The starting design is a 72-residue helical minibinder that lays its first helix across an arginine-rich face of the target, the TNase-like domain of the probable endonuclease LCL3 from Pyricularia oryzae.

Target sequence: RSLFGRVTSVGDGDNFHLFHTPGGRLAGWSWLRSIPTERKALKGKTIPVRIAGVDAPEAAHFGREAQPFSAEALEFLKSYILGRDVRTYIYRRDQYERVVGTVWVRRWLLRKDVGLEMIKRGLATVYDAKIGAEFGGLEEKYRAAEAKAKLKKLGMWGA

Starting binder: NKLKKFLFYLLELYLDIKDEMPARLEDIIEKYKNGEYESFEEMEKDIKEYNFLQKMMNIVIKLIIIVIIKLQ

A model of the two together, with the target as the first chain:
């Protein structure tokens, strides 16, 4: 199953919040039905999403320093999806009640796997989960992209 | 020119329909499997909406072909 919606905020390099717009523009969203943009109007109406199969560098928290490239990963994800429509293919919910899935965004007539695009640029690593369902059958593709980014010394691999 | 802009619009519309159809079909199947339909009429409505999207996609494809031919 999948969720379709508008990205309303980006938490860090591997999670964001989604306003659910089932049916998208074909169902009238953004022209017949309005999509809230104000934080007050969005309160309690968004779905937390975790991008499956990737692990972005962590920002500073609980007395820990930010990992290298955490700001770059966050800024990329914001520029790539914030305010855009995405489709999330759901695998499960995690212990924090987030939807975990593969996230697709359309840019200039092309569908892009957001997690894969971060890995390709050296802005996230493959998340080493023991449960294969978290990859949705994409593990080999993600690991190959990571290996290529390492070889090309892209992003975090260039340090 | 205006024909190229119209082609882009038609391609966007085609892609919107192409993306939505599998999601709707999967939703219908999951609802049936999970016993979430309260009536056959409720399921029939979802199937009719799916069939309408199929008809729309066919029309959009024909229009795309026409515009491509005119751009030649």
């Amino acid at each position: 199953r999948s969720l379709f919606g508008r990205v309303t905020s980006v938490g860090d390099g591997d999670n964001f919040h989604l306003f659910h717009t089932p049916g998208g523009r074909l169902a009238g969203w953004s022209w017949l039905r309005s999509i809230p943009t104000e934080r007050k109007a969005l309160k309690g109406k968004t779905i937390p999403v975790r991008i499956a199969g990737v692990d972005a560098p962590e920002a500073a928290h609980f007395g820990r320093e930010a990992q290298p490239f955490s700001a770059e990963a966050l800024e990329f994800l914001k520029s790539y999806i914030l305010g855009r429509d995405v489709r999330t293919y759901i695998y499960r919910r995690d212990q924090y009640e987030r939807v975990v899935g593969t996230v697709w965004v359309r840019r200039w007539l092309l569908r892009k796997d957001v997690g894969l695009e971060m890995i390709k640029r050296g802005l996230a690593t493959v998340y080493d989960a023991k449960i294969g369902a978290e990859f949705g059958g994409l593990e080999e593709k993600y690991r190959a992209a990571e290996a290529k980014a390492k070889l090309k010394k892209l992003g975090m691999w260039g340090a | 020119n205006k024909l190229k802009k119209f082609l882009f619009y038609l391609l966007e519309l085609y892609l919107d329909i192409k993306d939505e159809m599998p999601a709707r079909l999967e939703d219908i199947i999951e609802k049936y499997k999970n016993g979430e339909y309260e009536s056959f009429e409720e399921m029939e409505k979802d199937i009719k909406e799916y069939n309408f999207l199929q008809k729309m996609m066919n029309i959009v494809i024909k229009l795309i072909i026409i515009v491509i031919i005119k751009l030649q």

All structures and outcomes here are model predictions, untested by experiment.

Near the start of that helix, the binder's Phe8, Leu11, Glu12 and Leu15 gather around Leu109 in a target loop, while Glu12 and Asp16 form salt bridges with target Arg106 on a strand. Binder Asp16, Ile17 and Glu20 lean against Leu26 in a target helix, and Asp19 and Glu20 pair with target Arg87. Farther along, binder Glu26 reaches target Arg1. Each variant is built on and compared with the parent, meaning the best design so far, and only binder residues are changed.

## Variant 1: positions 8, 11, 16 and 19

We begin with tryptophan in place of both Phe8 and Leu11, glutamine in place of Asp16 and lysine in place of Asp19. The first two rest on target Leu109, and the aspartates pair with target Arg106 and Arg87. These changes sharply lower predicted affinity.

No reliable pose emerges. The tryptophans may crowd the loop, and lysine brings positive charge toward an arginine, but the effects cannot be separated.

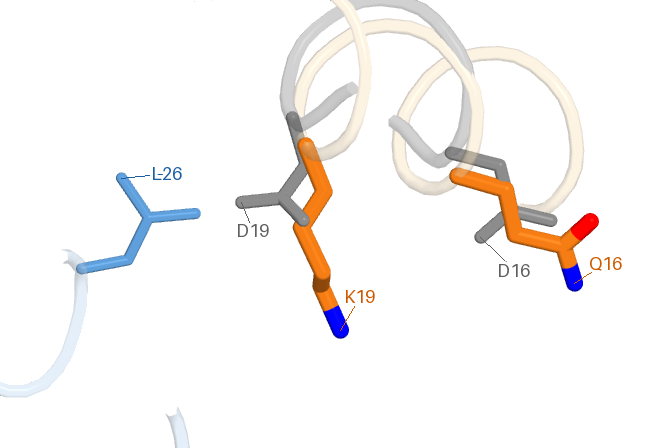
Lysine in place of Asp19 and glutamine in place of Asp16 are shown with target Leu26, the old binder overlaid on the new pose (old side chains gray, new ones orange, target residues blue). Throughout, dashed lines are the polar contacts of just the one model drawn; some don't hold up in repeat predictions, and the text doesn't count them.

## Variant 2: positions 12 and 58

Next come serine in place of Glu12, which touches target Arg106 and Leu109, and glutamate in place of Asn58, off the interface in the second helix. With both made, the binder is predicted to bind about equally well, so the parent stays.

Ser12 hydrogen-bonds to target Arg25 and Arg106, and salt bridges appear elsewhere with target Arg111 and Arg1. These gains may be offset by losing the Glu12 contacts and the packing of binder Glu20 against target Leu26.

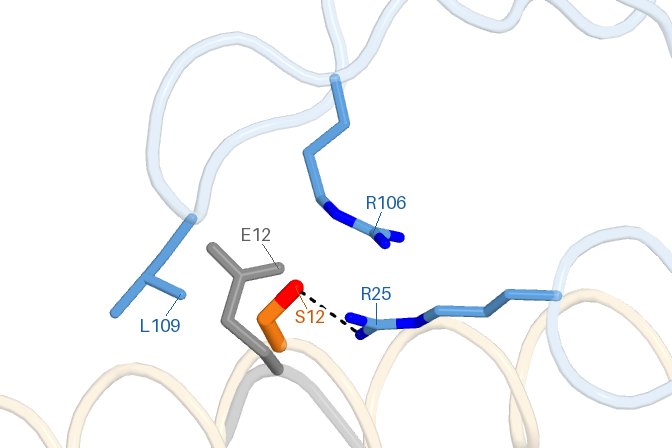
Serine in place of Glu12 is shown with target Arg25, Arg106 and Leu109.

## Variant 3: positions 27 and 36

This variant has methionine in place of Asp27, which grazes target Arg1, and aspartate in place of Glu36, a loop residue with no lasting contact. The model reports impaired binding.

Neither new residue settles on the target. Removing a negative charge near Arg1 may matter, though the contacts explain little.

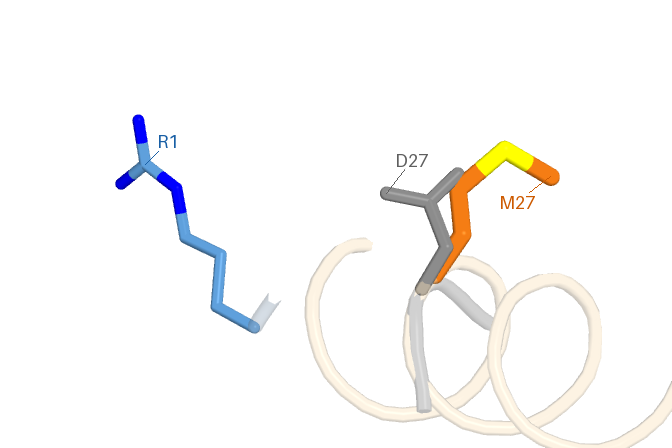
Methionine in place of Asp27 is shown with target Arg1.

## Variant 4: positions 12, 18, 22 and 40

Serine in place of Glu12 returns, with methionine in place of Lys18, lysine in place of Pro22 and glutamate in place of Phe40. Of the old residues, only Glu12 engages the target, at Arg106 and Leu109. The combination raises predicted affinity, and all four changes pass into the new parent.

Ser12 hydrogen-bonds to target Arg25 and Arg106, and binder Ala23 now lies against target Arg87, although Lys22 sits near the like charge of target Arg111. Removing proline may regularize the helix, but no single change can take the credit.

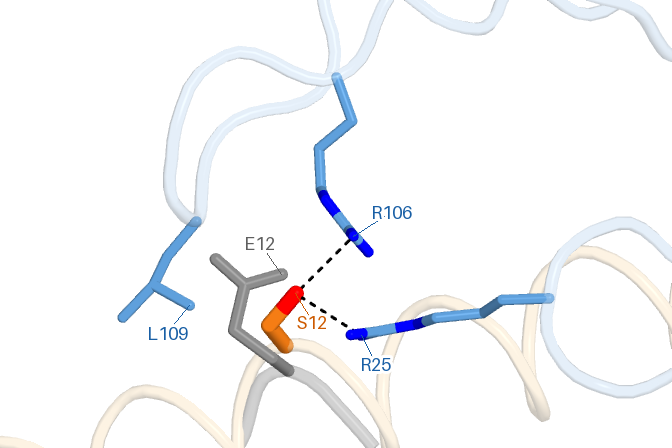
Serine in place of Glu12 appears with target Arg25, Arg106 and Leu109.

## Variant 5: positions 12 and 58

Now we have glutamate in place of Ser12, the partner of target Arg25 and Arg106, and glutamate in place of the noncontacting Asn58. If these changes are made, the binder is expected to bind worse.

Glu12 only brushes the two arginines and target Trp108 and Leu109. Its charge is complementary, but it may be too long to make serine's close hydrogen bonds.

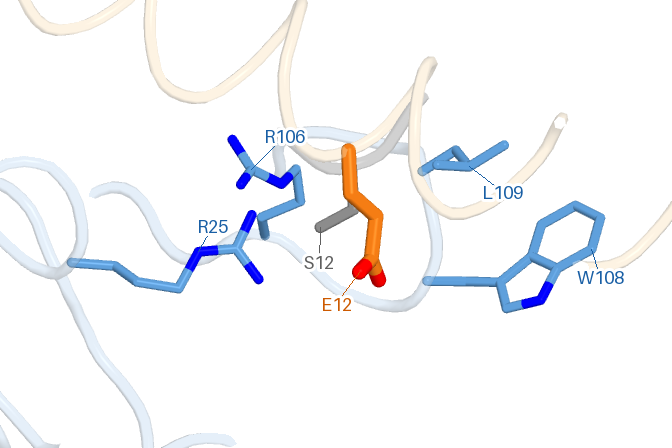
Glutamate in place of Ser12 appears with target Arg25, Arg106, Trp108 and Leu109.

## Variant 6: positions 12 and 17

Aspartate in place of Ser12, at the same target arginines, comes with tryptophan in place of Ile17, which rests on target Leu26. The computed result is weaker binding.

Asp12 forms salt bridges with both arginines and Trp17 still meets Leu26. Despite some gains elsewhere, binder Phe8 leaves target Leu109 and binder Asp19 stops packing against target Arg87. The new salt bridges apparently do not repay the lost hydrogen bonds and packing.

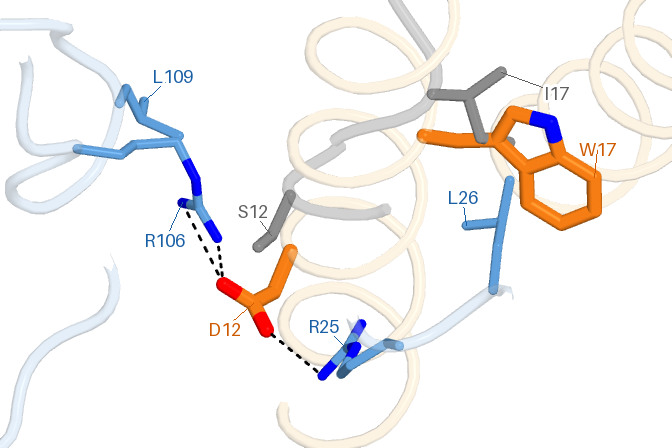
Aspartate in place of Ser12 and tryptophan in place of Ile17 are shown with target Arg25, Leu26, Arg106 and Leu109.

## Variant 7: positions 12 and 18

Here we put glutamine in place of the hydrogen-bonding Ser12 and tyrosine in place of Met18, which has no steady partner. The effect is a large fall in predicted affinity.

Gln12 merely skims the target and Tyr18 stays clear. Binder Asp19 switches from target Arg87 to Arg106, and binder Ala23 also loses Arg87, suggesting that the helix has shifted.

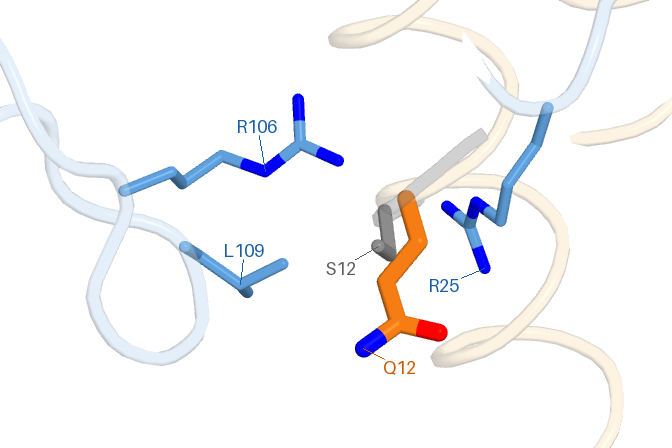
Glutamine in place of Ser12 is shown with target Arg25, Arg106 and Leu109.

## Variant 8: positions 13, 25, 31 and 39

The changes are glutamate in place of Leu13, isoleucine in place of Leu25, alanine in place of Lys31 and asparagine in place of Ser39. Leu13 grazes target Arg25 and Leu26, Lys31 grazes target Arg1, and the others make no lasting contact. So altered, the binder is predicted to bind far worse.

Its placement becomes uncertain, and such faint original contacts do not explain the loss.

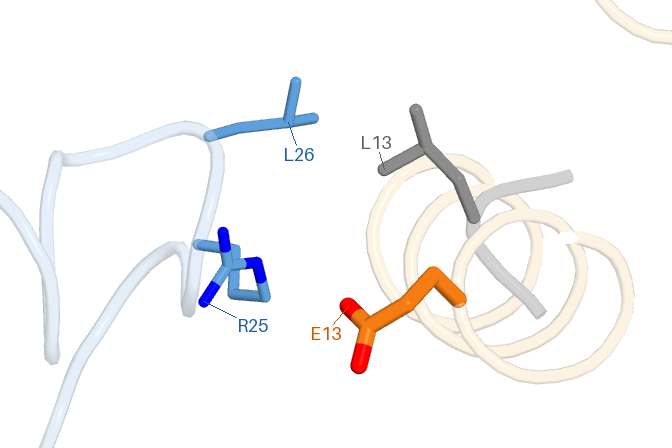
Glutamate in place of Leu13 is shown with target Arg25 and Leu26.

## Variant 9: positions 12 and 68

Glutamate in place of Ser12, at target Arg25 and Arg106, is now paired with leucine in place of Ile68, off the interface. The model gives reduced binding.

Binder Glu20 picks up target Gly23, but Glu12 again makes only glancing contacts. Losing serine's hydrogen bonds is the likely cost.

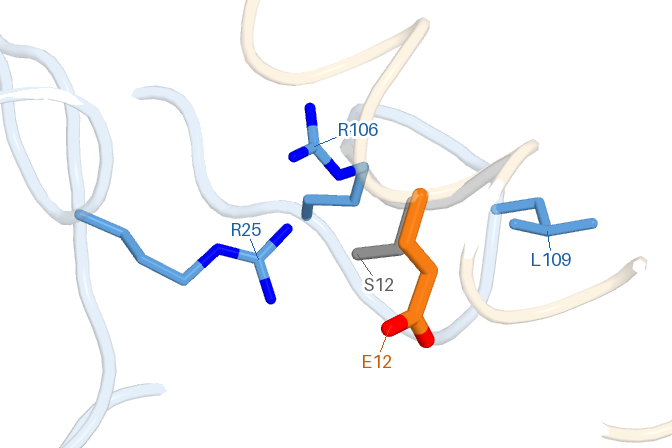
Glutamate in place of Ser12 is drawn with target Arg25, Arg106 and Leu109.

## Variant 10: positions 15 and 16

This one has glutamine in place of Leu15, which lies against target Arg106 and Leu109, and serine in place of Asp16, which bridges target Arg25 and Arg106. Together they greatly lower modelled affinity.

The model cannot place the binder with confidence. Giving up a central hydrophobic contact and two salt bridges at once probably leaves too little to seat the helix.

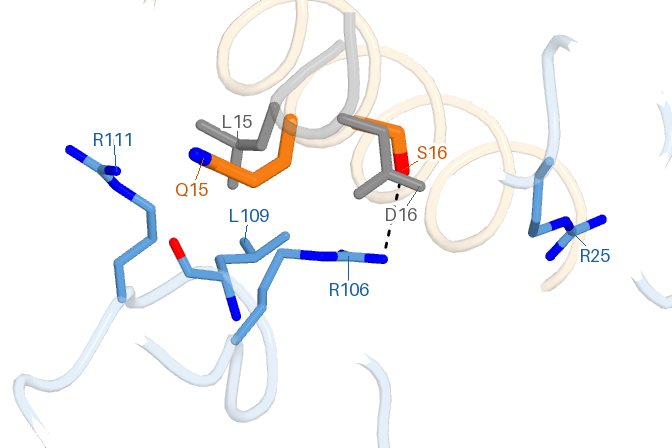
Glutamine in place of Leu15 and serine in place of Asp16 appear with target Arg25, Arg106, Leu109 and Arg111.

## Variant 11: positions 27 and 36

We next put glutamate in place of Asp27 and histidine in place of Glu36. In this parent, both old residues form salt bridges with target Arg1. With these changes, the binder is expected to bind less well.

Both bridges disappear, binder Phe8 loses target Leu109, and Ser12 loses target Arg25. The peripheral acids may therefore help position the whole helix.

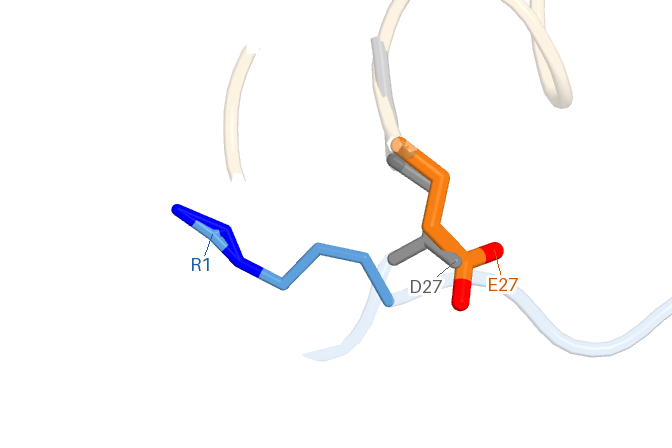
Glutamate in place of Asp27 is shown with target Arg1.

## Variant 12: positions 12, 15, 19 and 31

This variant combines glutamate in place of Ser12, tryptophan in place of Leu15, tyrosine in place of Asp19 and aspartate in place of Lys31. Between them, the first three hold target Arg25, Arg106, Leu109 and Arg87, while Lys31 brushes target Arg1. The prediction is severely impaired binding.

There is no dependable pose to inspect, but enlarging three central side chains plausibly spoils the fit.

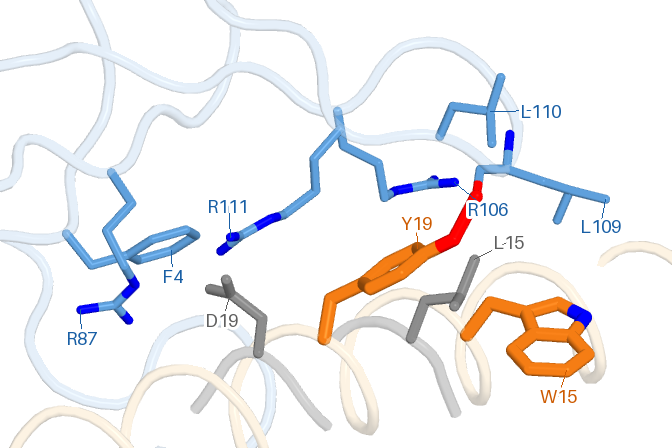
Tyrosine in place of Asp19 and tryptophan in place of Leu15 appear with target residues including Arg87, Arg106 and Leu109.

## Variant 13: positions 12 and 33

Glutamate in place of Ser12, the partner of target Arg25 and Arg106, comes this time with glutamate in place of the noncontacting Lys33. The pair lowers predicted affinity steeply.

Glu12 again hardly engages, though binder Leu15 and Glu26 gain hydrogen bonds to target Arg106 and Tyr89, respectively. The contacts do not show why this loss exceeds those of variants 5 and 9.

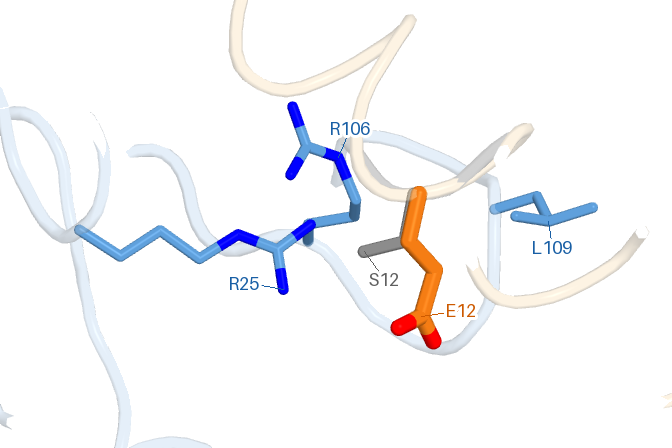
Glutamate in place of Ser12 is shown with target Arg25, Arg106 and Leu109.

## Variant 14: positions 12, 13, 19 and 23

Here are tyrosine in place of Ser12, tryptophan in place of Leu13, glutamate in place of Asp19 and aspartate in place of Ala23. The first two sit by target Arg25, and the last two against target Arg87. If all four are made, the binder is predicted to bind much worse.

The pose is unreliable. Every replacement is larger, so crowding is a reasonable guess.

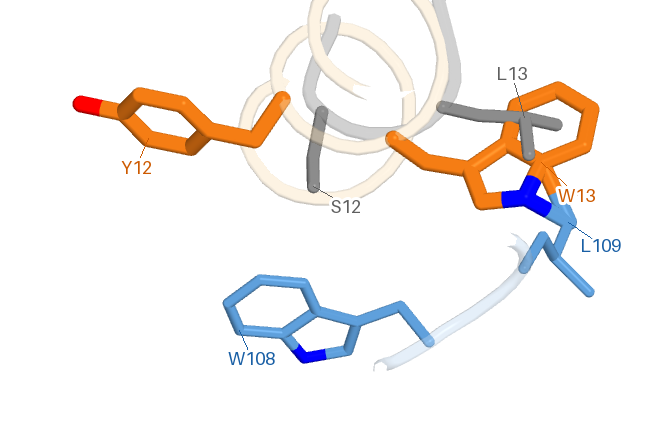
Tyrosine in place of Ser12 and tryptophan in place of Leu13 appear with target Trp108 and Leu109, the old binder overlaid on the new pose.

## Variant 15: positions 14 and 26

Leucine in place of Tyr14, which has no steady contact, accompanies aspartate in place of Glu26, which grazes target Tyr89. The model returns slightly improved binding, and both changes are carried forward.

The new residues touch the target no more than the old ones did. Binder Lys22 is no longer close to target Arg111, so eased repulsion may account for the small gain.

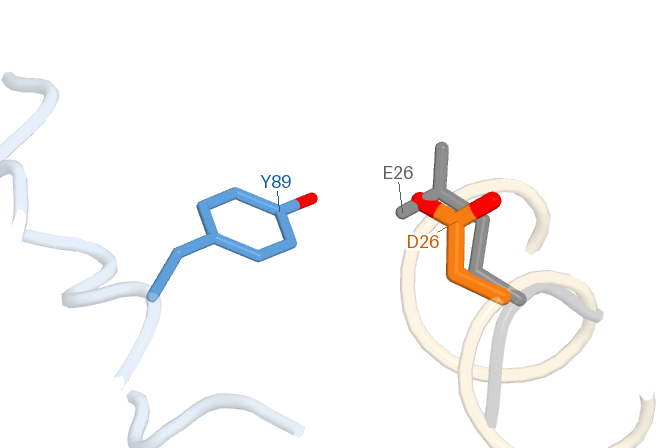
Aspartate in place of Glu26 is shown with target Tyr89.

## Variant 16: positions 9, 12, 13 and 18

We now have methionine in place of Tyr9, glutamate in place of both Ser12 and Leu13, and tyrosine in place of Met18. Ser12 hydrogen-bonds to target Arg25 and Arg106, Tyr9 and Leu13 brush Arg25, and Met18 is free of the target. These changes cut predicted affinity drastically.

No convincing pose is found. Both glutamates have appeared in weaker variants, which makes them suspects without isolating either.

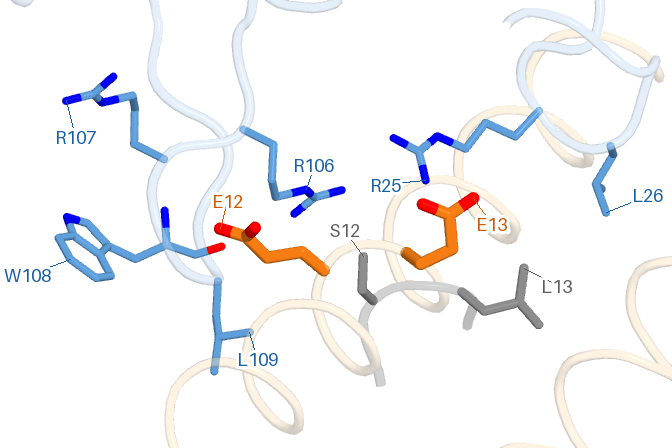
Glutamates in place of Ser12 and Leu13 appear with target residues including Arg25, Leu26, Arg106 and Leu109.

## Variant 17: positions 19 and 23

This variant puts tyrosine in place of both Asp19 and Ala23. Each lies against target Arg87, and Asp19 forms salt bridges with it and with target Arg111. With the two rings installed, the binder is expected to bind far worse.

Its position is again uncertain. Tyrosine cannot make those salt bridges, and there may be too little room for it.

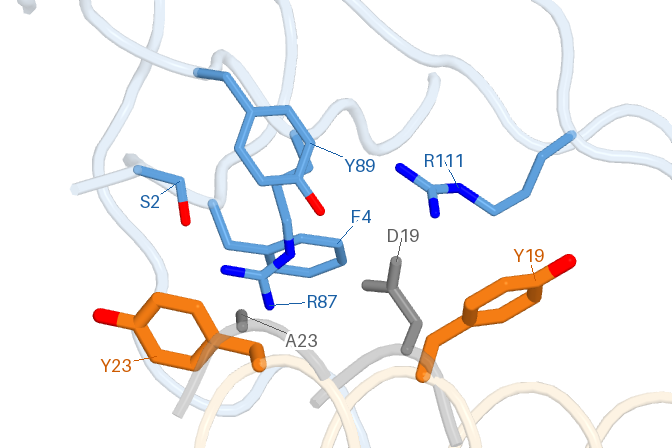
Tyrosines in place of Asp19 and Ala23 appear with target residues including Arg87, Tyr89 and Arg111.

## Variant 18: positions 12 and 33

Glutamine in place of Ser12, at target Arg25 and Arg106, joins glutamate in place of Lys33, which has no lasting contact. The computed outcome is weaker binding.

Gln12 hydrogen-bonds to target Arg106 and the backbone of target Trp108, and binder Glu30 gains target Arg1. However, the bonds from position 12 to Arg25 are gone, as is the bridge from binder Asp19 to target Arg111. The longer side chain seems to find partners at the expense of the original fit.

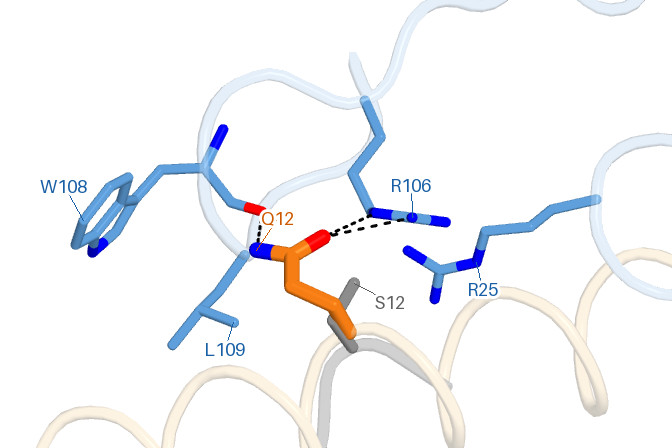
Glutamine in place of Ser12 is drawn with target Arg25, Arg106, Trp108 and Leu109.

## Variant 19: positions 9 and 22

Here phenylalanine goes in place of both Tyr9, which brushes target Arg25, and Lys22, which brushes target Tyr89. This raises predicted affinity, and both changes are kept.

Phe9 remains marginal, while Phe22 settles against Tyr89 and binder Asp26 gains a hydrogen bond to the backbone of target Arg1. An aromatic contact replacing a positive charge on this basic surface is the likelier explanation, though neither change is tested alone.

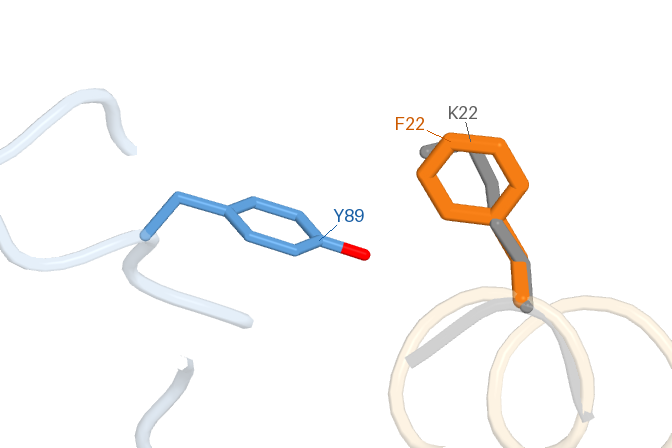
Phenylalanine in place of Lys22 is shown with target Tyr89.

## The resulting design

Variant 19 is the best overall, with a confidently modelled interface and far better predicted binding than the start. It carries Ser12, Met18 and Glu40 from variant 4, Leu14 and Asp26 from variant 15, and its own Phe9 and Phe22.

Final binder: NKLKKFLFFLLSLLLDIMDEMFARLDDIIEKYKNGEYESEEEMEKDIKEYNFLQKMMNIVIKLIIIVIIKLQ

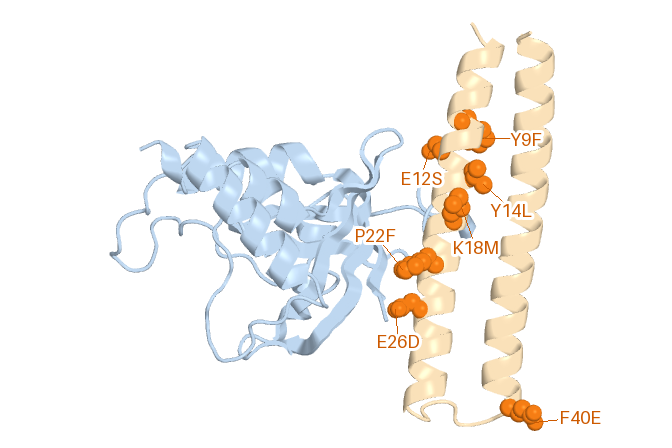
The whole final complex is shown with the target pale blue, the binder pale orange and side chains that differ from the start as orange spheres.

## What this target wants

The predictions favor one helical face that offers hydrophobic side chains to the target's leucines and acids to its arginines. Binder Phe8, Leu11 and Leu15 cover target Leu109, while Ile17 and Glu20 meet target Leu26. Binder Asp16 pairs with target Arg25 and Arg106, Asp19 with target Arg87 and Arg111, and Glu20 with Arg87.

At binder position 12 they favor a small hydrogen-bonding serine beside target Arg25. Every variant that replaces it fares worse, though always with other changes, and its introduction in variant 2 brings no net gain. Farther along, the favored binder has an aromatic ring at 22 for target Tyr89, a small alanine at 23 against target Arg87, and acidic residues around target Arg1.

The predictions argue against combinations that add bulk along the contact face, make Leu13 or Leu15 polar, or remove the acids at 16 and 19. They also give no support to adding negative charge indiscriminately: even among so many arginines, an acid appears useful only where its length and position suit the partner.